# Designing a minibinder for a bacterial dUTPase

A valine on an exposed strand, flanked by prolines and glutamates, marks this site on deoxyuridine 5'-triphosphate nucleotidohydrolase (dUTPase) from Parvibaculum lavamentivorans. All structures and effects on binding described here are computed, not measured.

Target sequence: MNPLIDVRVQRLPHSDGLPLPRYETSGAAGMDLIAALPEGEPMVLAPGERAMVPTGLAIALPQGFEAQVRPRSGLAAKNGVTVLNSPGTVDCDYRGEVKVILINHGADAFTIERGTRIAQMVVSPVTQARFEEVETLDETARGAGGFGSTGTKGR

Starting 89-residue binder: GERERLERLKERLLRSIEAARREFAARGGGLAELVRRFAEREMERARERFDGQRFADVRAARRSVESMEKAFLEYARKFAEREARRRRQ

Predicted structure:
Amino acid sequence: MNPLIDVRVQRLPHSDGLPLPRYETSGAAGMDLIAALPEGEPMVLAPGERAMVPTGLAIALPQGFEAQVRPRSGLAAKNGVTVLNSPGTVDCDYRGEVKVILINHGADAFTIERGTRIAQMVVSPVTQARFEEVETLDETARGAGGFGSTGTKGR
Amino acid sequence: GERERLERLKERLLRSIEAARREFAARGGGLAELVRRFAEREMERARERFDGQRFADVRAARRSVESMEKAFLEYARKFAEREARRRRQ
Repeated sequence: MNPLIDVRVQRLPHSDGLPLPRYETSGAAGMDLIAALPEGEPMVLAPGERAMVPTGLAIALPQGFEAQVRPRSGLAAKNGVTVLNSPGTVDCDYRGEVKVILINHGADAFTIERGTRIAQMVVSPVTQARFEEVETLDETARGAGGFGSTGTKGR
Repeated sequence: GERERLERLKERLLRSIEAARREFAARGGGLAELVRRFAEREMERARERFDGQRFADVRAARRSVESMEKAFLEYARKFAEREARRRRQ
């Protein structure tokens, strides 16, 4: 079993009647987010178009955690639809509605209806950095040799 | 030229959204209001799409219009079928 933390969730009125996100298996890393569009009022996303899609949920993560809004692999593979700003970070002190910025990289229009599973949410611990300013950095074997210094095979 | 062809595609798309609205409106009732709001929103988005001139070329714009027209028509028919089923119950 993956460890669990408590995340408070507020249902906004337009989410009424939709299921809350849940893990589909005990090993799942994320929970599907569901479009909270009005009944009978879909959003048709043209090729190349982006849109902000409401989930009707606001969450309160405990200190030290973030939520990431990530694409669903099925939408990406089948439709070319992904989350534009993936991973979309939700800070622990954000109390606004979680919205998903979808983009259609596919060749066909994609229709989003109330109840469509549009993204997944992954809850993850996060560490803040405190900078310690120095005049120079220690040397390493890699040094300043980024950008594929270890070649194109693997890491 | 290319601007003129893009303008014609824009107008074609707006007409297709309106055609979908009319197909639904014949059903009456609350369905007509839902379709009206949908059509108004999609017309505004269509105008923004074309006013922004974000297409790689006219062929890409044409394919986008064709795909959108199909999506609007398919949704219109799907919604009409749902409504007919509800009336039988």

That valine is target V44, and the binder faces it with helices 2 and 3. Mutations always refer to the binder, and each variant is made from the best design so far, called the parent sequence.

## L34R

Binder L34, on helix 2, rests against target E41. Would a colleague be justified in expecting weaker binding from L34R?

No, predicted binding is stronger, and this becomes the parent sequence. Arginine touches target G40 and E41 and hydrogen-bonds to the E39 backbone. A long, positive side chain probably suits this acidic loop.

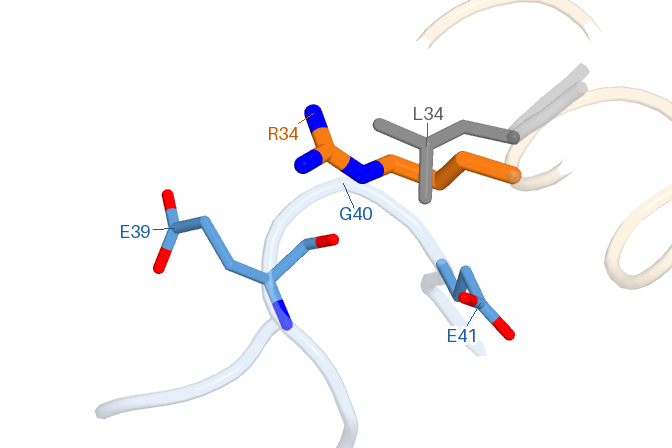
L34R beside target E39, G40 and E41, with the old side chain gray, the new one orange and target residues blue. Throughout, dashed lines are the polar contacts of just the one model drawn; the description keeps to bonds found in a majority of the models.

## R49Q and S64Q

Binder R49, on helix 2, touches target A46 and forms a salt bridge with target E49; S64, on helix 3, grazes target A46 and P47. What does glutamine at both positions do to affinity?

It lowers predicted affinity sharply, so neither mutation is kept. Binder Q49 lacks the salt bridge, and Q64 presses against target A46 and P47. Crowding at 64 is plausible, though not isolated here.

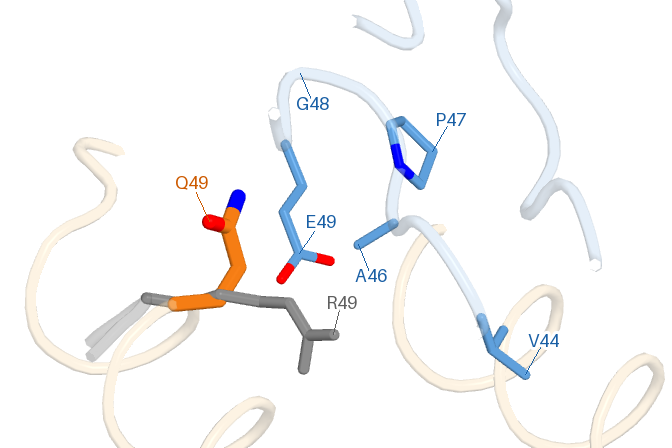
R49Q beside target A46, P47 and E49.

## K78L

Binder K78, on helix 3, forms a salt bridge with target E113. Is K78L worse at binding than the parent sequence?

Yes, it is predicted to be far worse and is discarded. No reliable binding arrangement emerges, possibly because leucine cannot pair with the glutamate's charge.

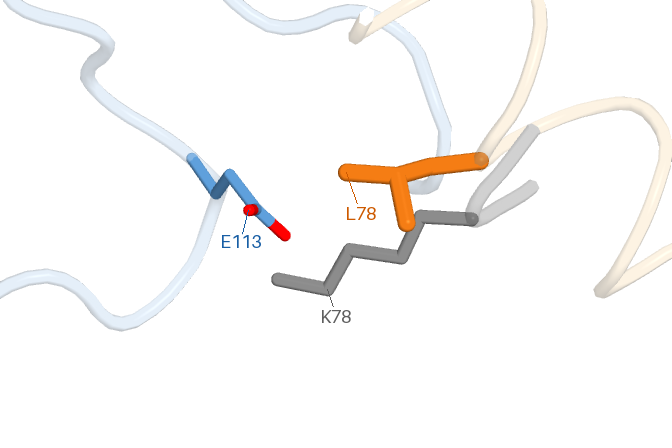
K78L beside target E113.

## Y75S and R82Y

On helix 3, binder Y75 lies against target P42, while binder R82 skims target E39 and E113. Would Y75S with R82Y be expected to raise or lower binding?

Lower it greatly, so the parent sequence stays. The binder's placement becomes uncertain. Losing the ring against proline may matter, but either mutation could be responsible.

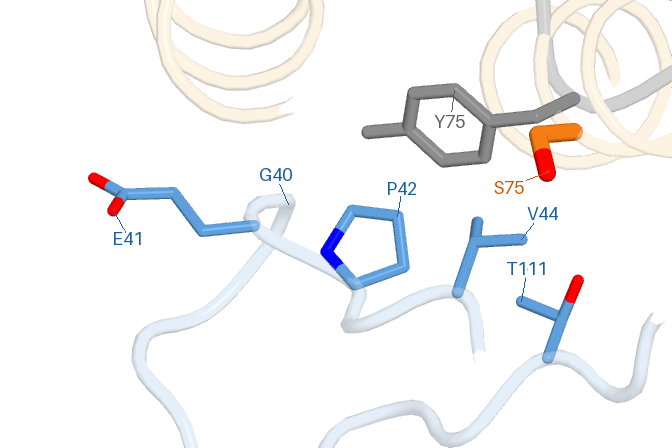
Y75S near target G40, P42 and V44.

## K78Y

What is the net effect of K78Y, which puts tyrosine in place of the lysine paired with target E113?

A large predicted loss, and the variant is dropped. It has no dependable docking position. Tyrosine and leucine both lack positive charge, suggesting that charge matters here.

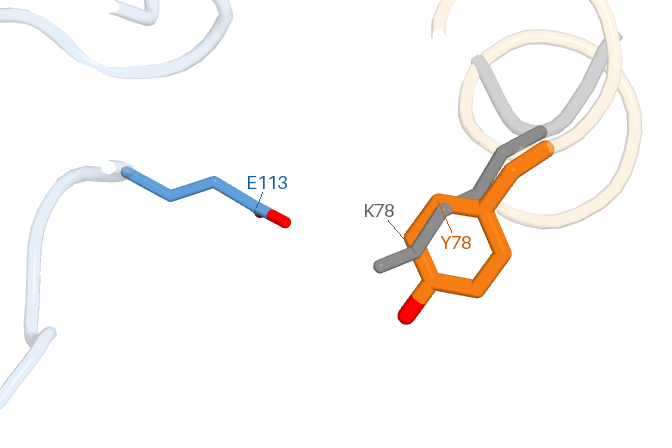
K78Y beside target E113.

## E42Q and R49Q

Binder E42, on helix 2, contacts target V44 and its backbone; binder R49 pairs with target E49. Is a colleague's suspicion that E42Q with R49Q binds more poorly borne out?

No, modelled binding is far stronger, and both mutations are carried forward. Binder Q42 retains the backbone hydrogen bond, while Q49 trades its salt bridge for a hydrogen bond to the target's P47 backbone. That bond may help, as may removing a negative charge near an acidic surface; neither mutation is tested alone.

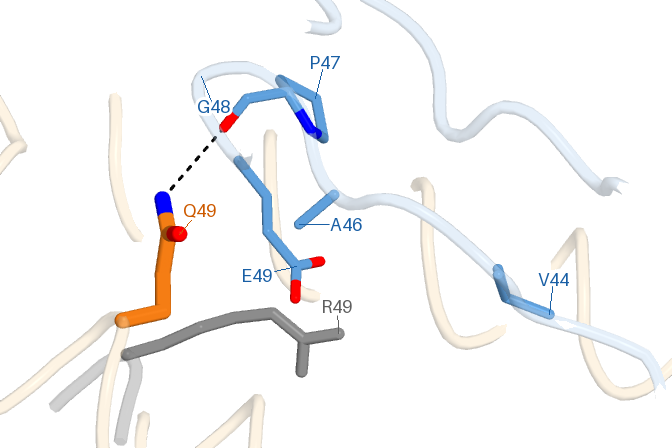
R49Q near target P47, G48 and E49.

## R59E

Binder R59, on helix 3, has no lasting contact with the target. What does R59E do to affinity?

It leaves predicted affinity about the same, and the parent sequence stays. Glutamate makes no lasting contact either, which probably explains this, although binder Q53 now reaches target P47 and G48.

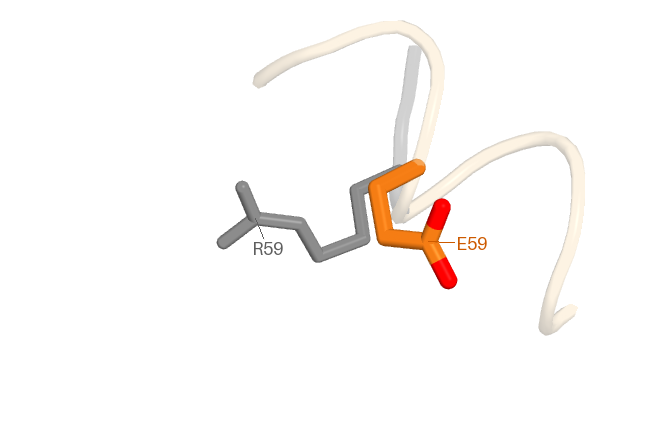
R59E, with no target residue close enough to draw.

## R34Y and M68L

Binder R34 contacts target E39 and E41, while M68, on helix 3, nestles among target V44, A46 and A109. Does R34Y with M68L bind worse than the parent sequence?

Yes, far worse in the prediction, so both are set aside. Without a trustworthy model of the complex, a lost charge and a poorly fitting branched leucine both remain possible causes.

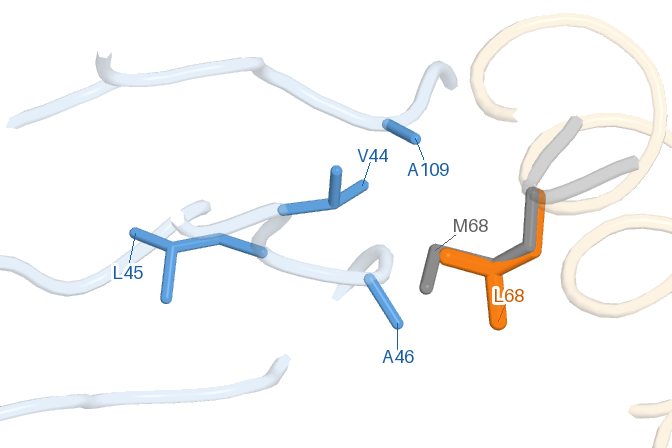
M68L among target V44, A46 and A109.

## S67R and Y75W

Binder S67, on helix 3, touches target D108 and hydrogen-bonds to the A109 backbone; binder Y75 meets target P42 and E113. Should S67R with Y75W raise or lower binding?

The prediction is a steep fall, and neither is kept. The binder cannot be placed reliably. Either larger side chain might crowd the interface.

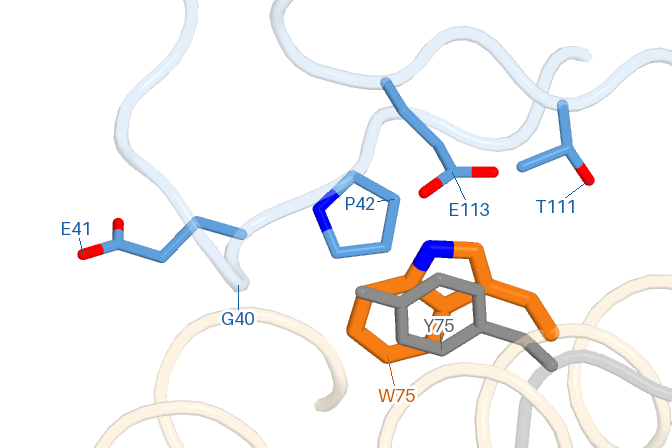
Y75W, laid onto the earlier design's pose, near target P42, T111 and E113.

## R45V and Q49H

Binder R45, on helix 2, hydrogen-bonds to the target's V44 backbone and pairs with target E49; binder Q49 bonds to the target's P47 backbone. What is the net effect of R45V with Q49H?

A large loss in computed binding leaves the parent sequence in place. No clear arrangement emerges. Valine cannot make arginine's polar contacts, though histidine may contribute too.

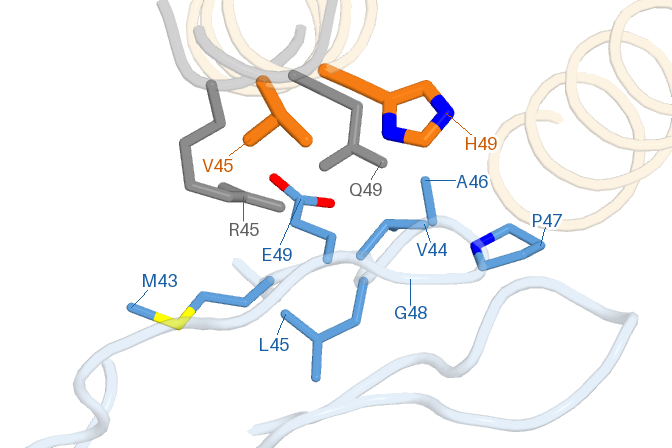
R45V and Q49H near target V44, P47 and E49.

## R45K and S67A

Binder R45 and S67 hydrogen-bond to the target backbone at V44 and A109, respectively. Is it true, as a colleague might think, that R45K with S67A binds more poorly?

Yes, it is predicted to bind far more poorly and is dropped. Its placement is unresolved. Lysine preserves the charge, so the loss may reflect arginine's hydrogen-bonding geometry, the missing serine hydroxyl, or both.

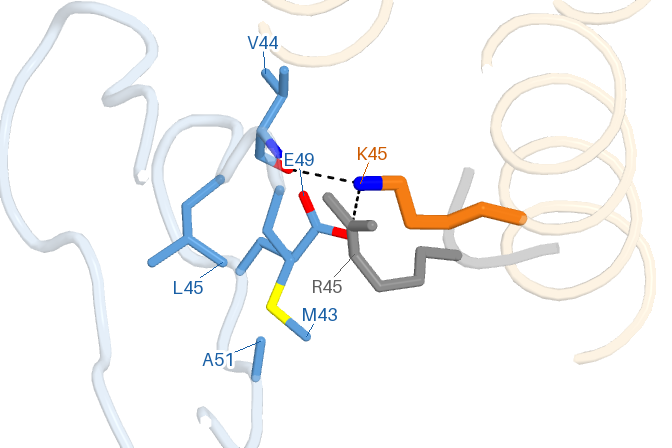
R45K near target M43, V44 and E49.

## Q42L

Binder Q42 lies against target V44 and hydrogen-bonds to its backbone. How does Q42L change affinity?

Predicted affinity falls steeply, and glutamine stays. No convincing complex forms in the model. Leucine's side chain cannot hydrogen-bond, so it probably leaves the strand's backbone without a partner.

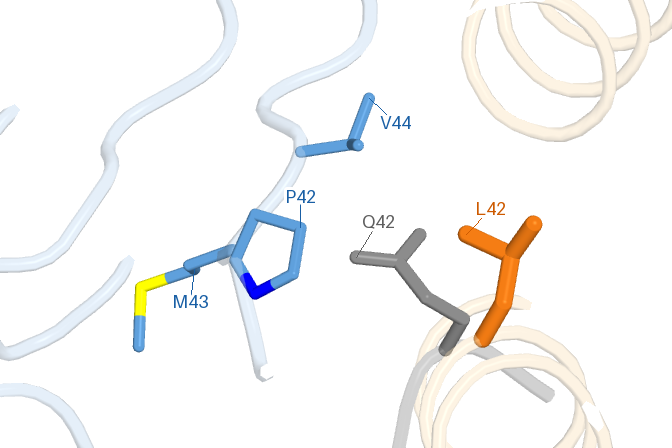
Q42L beside target P42, M43 and V44.

## R45V and M68V

Binder R45 links target V44 and E49, and binder M68 covers target V44, A46 and A109. Is a variant with valine at both positions worse at binding?

Yes, it is computed to be far worse and is discarded. The binder sits differently, with neither valine in sustained contact. Both may be too short to hold the original arrangement.

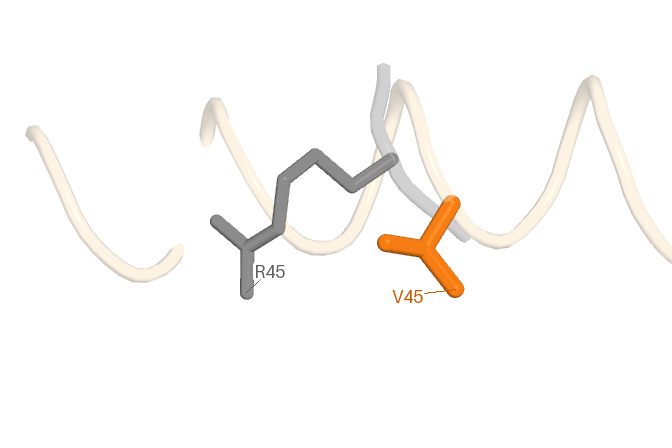
R45V, with the old binder laid onto the new pose and no target residue close enough to draw.

## Q42M and A71L

Binder Q42 bonds to the target's V44 backbone, while A71, on helix 3, brushes target V44, A109 and T111. Would Q42M with A71L be expected to strengthen or weaken binding?

Weaken it greatly, so the parent sequence stands. Docking is uncertain. Methionine lacks glutamine's amide, and leucine may overfill a tight space.

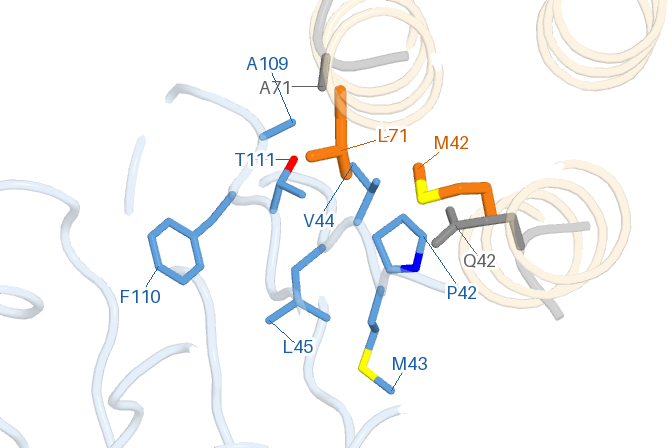
Q42M and A71L, laid onto the earlier design's pose, near target V44, A109 and T111.

## A20I and R59E

Neither binder A20, on helix 1, nor R59 holds a contact with the target. What is the net effect of A20I with R59E?

A predicted gain, making this the parent sequence. Neither new residue engages the target. Binder F38 gains contact with target V44 and binder Y75 bonds to the target's G40 backbone, while binder R34 and R82 release target E39 and E113, respectively. Since R59E alone changes little, A20I may help by adjusting helix packing, but the contacts give no clear explanation.

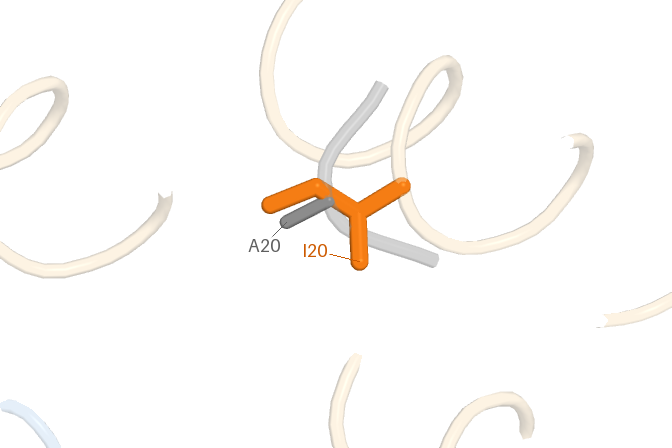
A20I, with no target residue close enough to draw.

## R45M and S64Y

Binder R45 contacts target M43, V44 and E49, and binder S64 touches target P47. Would you agree with a colleague who expects poorer binding from R45M with S64Y?

Yes, predicted binding is far poorer, and neither is kept. Binder M45 touches only target M43. Binder Y64 hydrogen-bonds to target E49, but binder Q49 loses its bond to target P47. The new contacts apparently cannot replace the lost polar ones.

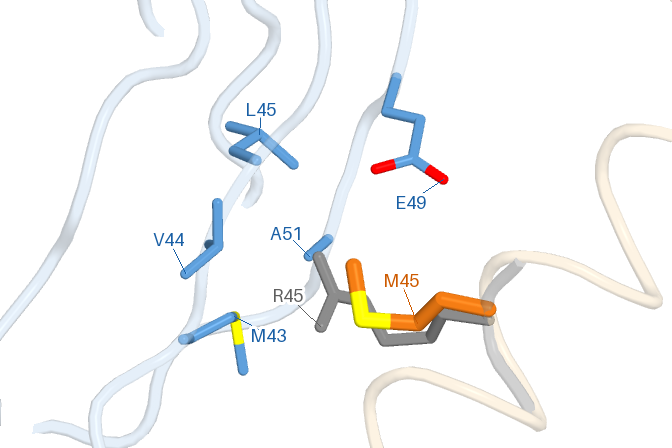
R45M near target M43, V44 and E49.

## What this target wants from a binder

The best design carries A20I, L34R, E42Q, R49Q and R59E. It is predicted to bind far better than the start, with a confidently modelled interface.

Final sequence: GERERLERLKERLLRSIEAIRREFAARGGGLAERVRRFAERQMERAREQFDGQRFADVEAARRSVESMEKAFLEYARKFAEREARRRRQ

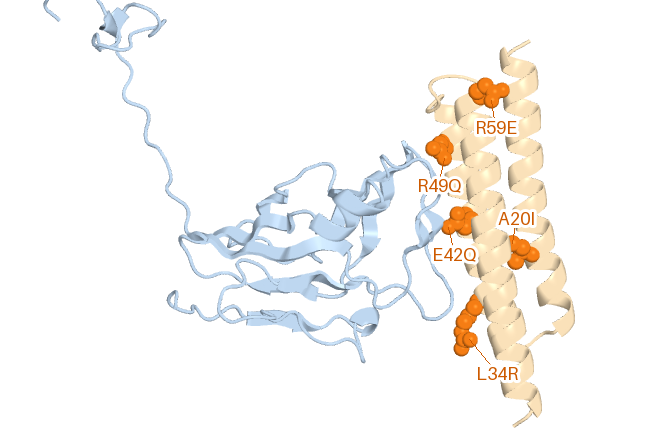
The final complex, with the target pale blue, the binder pale orange and mutated side chains as orange spheres.

The predictions favor side chains that hydrogen-bond to exposed target backbone: binder Q42 and R45 to target V44, binder Q49 to target P47, and binder S67 to target A109. Alongside these, binder F38, M68, F72 and Y75 supply nonpolar surface over target P42, V44 and A46.

They also favor positive charge facing the target's glutamates, with arginine at binder positions 34 and 45 and lysine at 78. Single mutations support the choices at 34, 42 and 78; the rest depend on paired mutations or modelled contacts. On that evidence, avoid hydrophobic replacements at binder positions 42, 45 and 78, and be wary of branching at 68 or added bulk at 64, 67 and 71.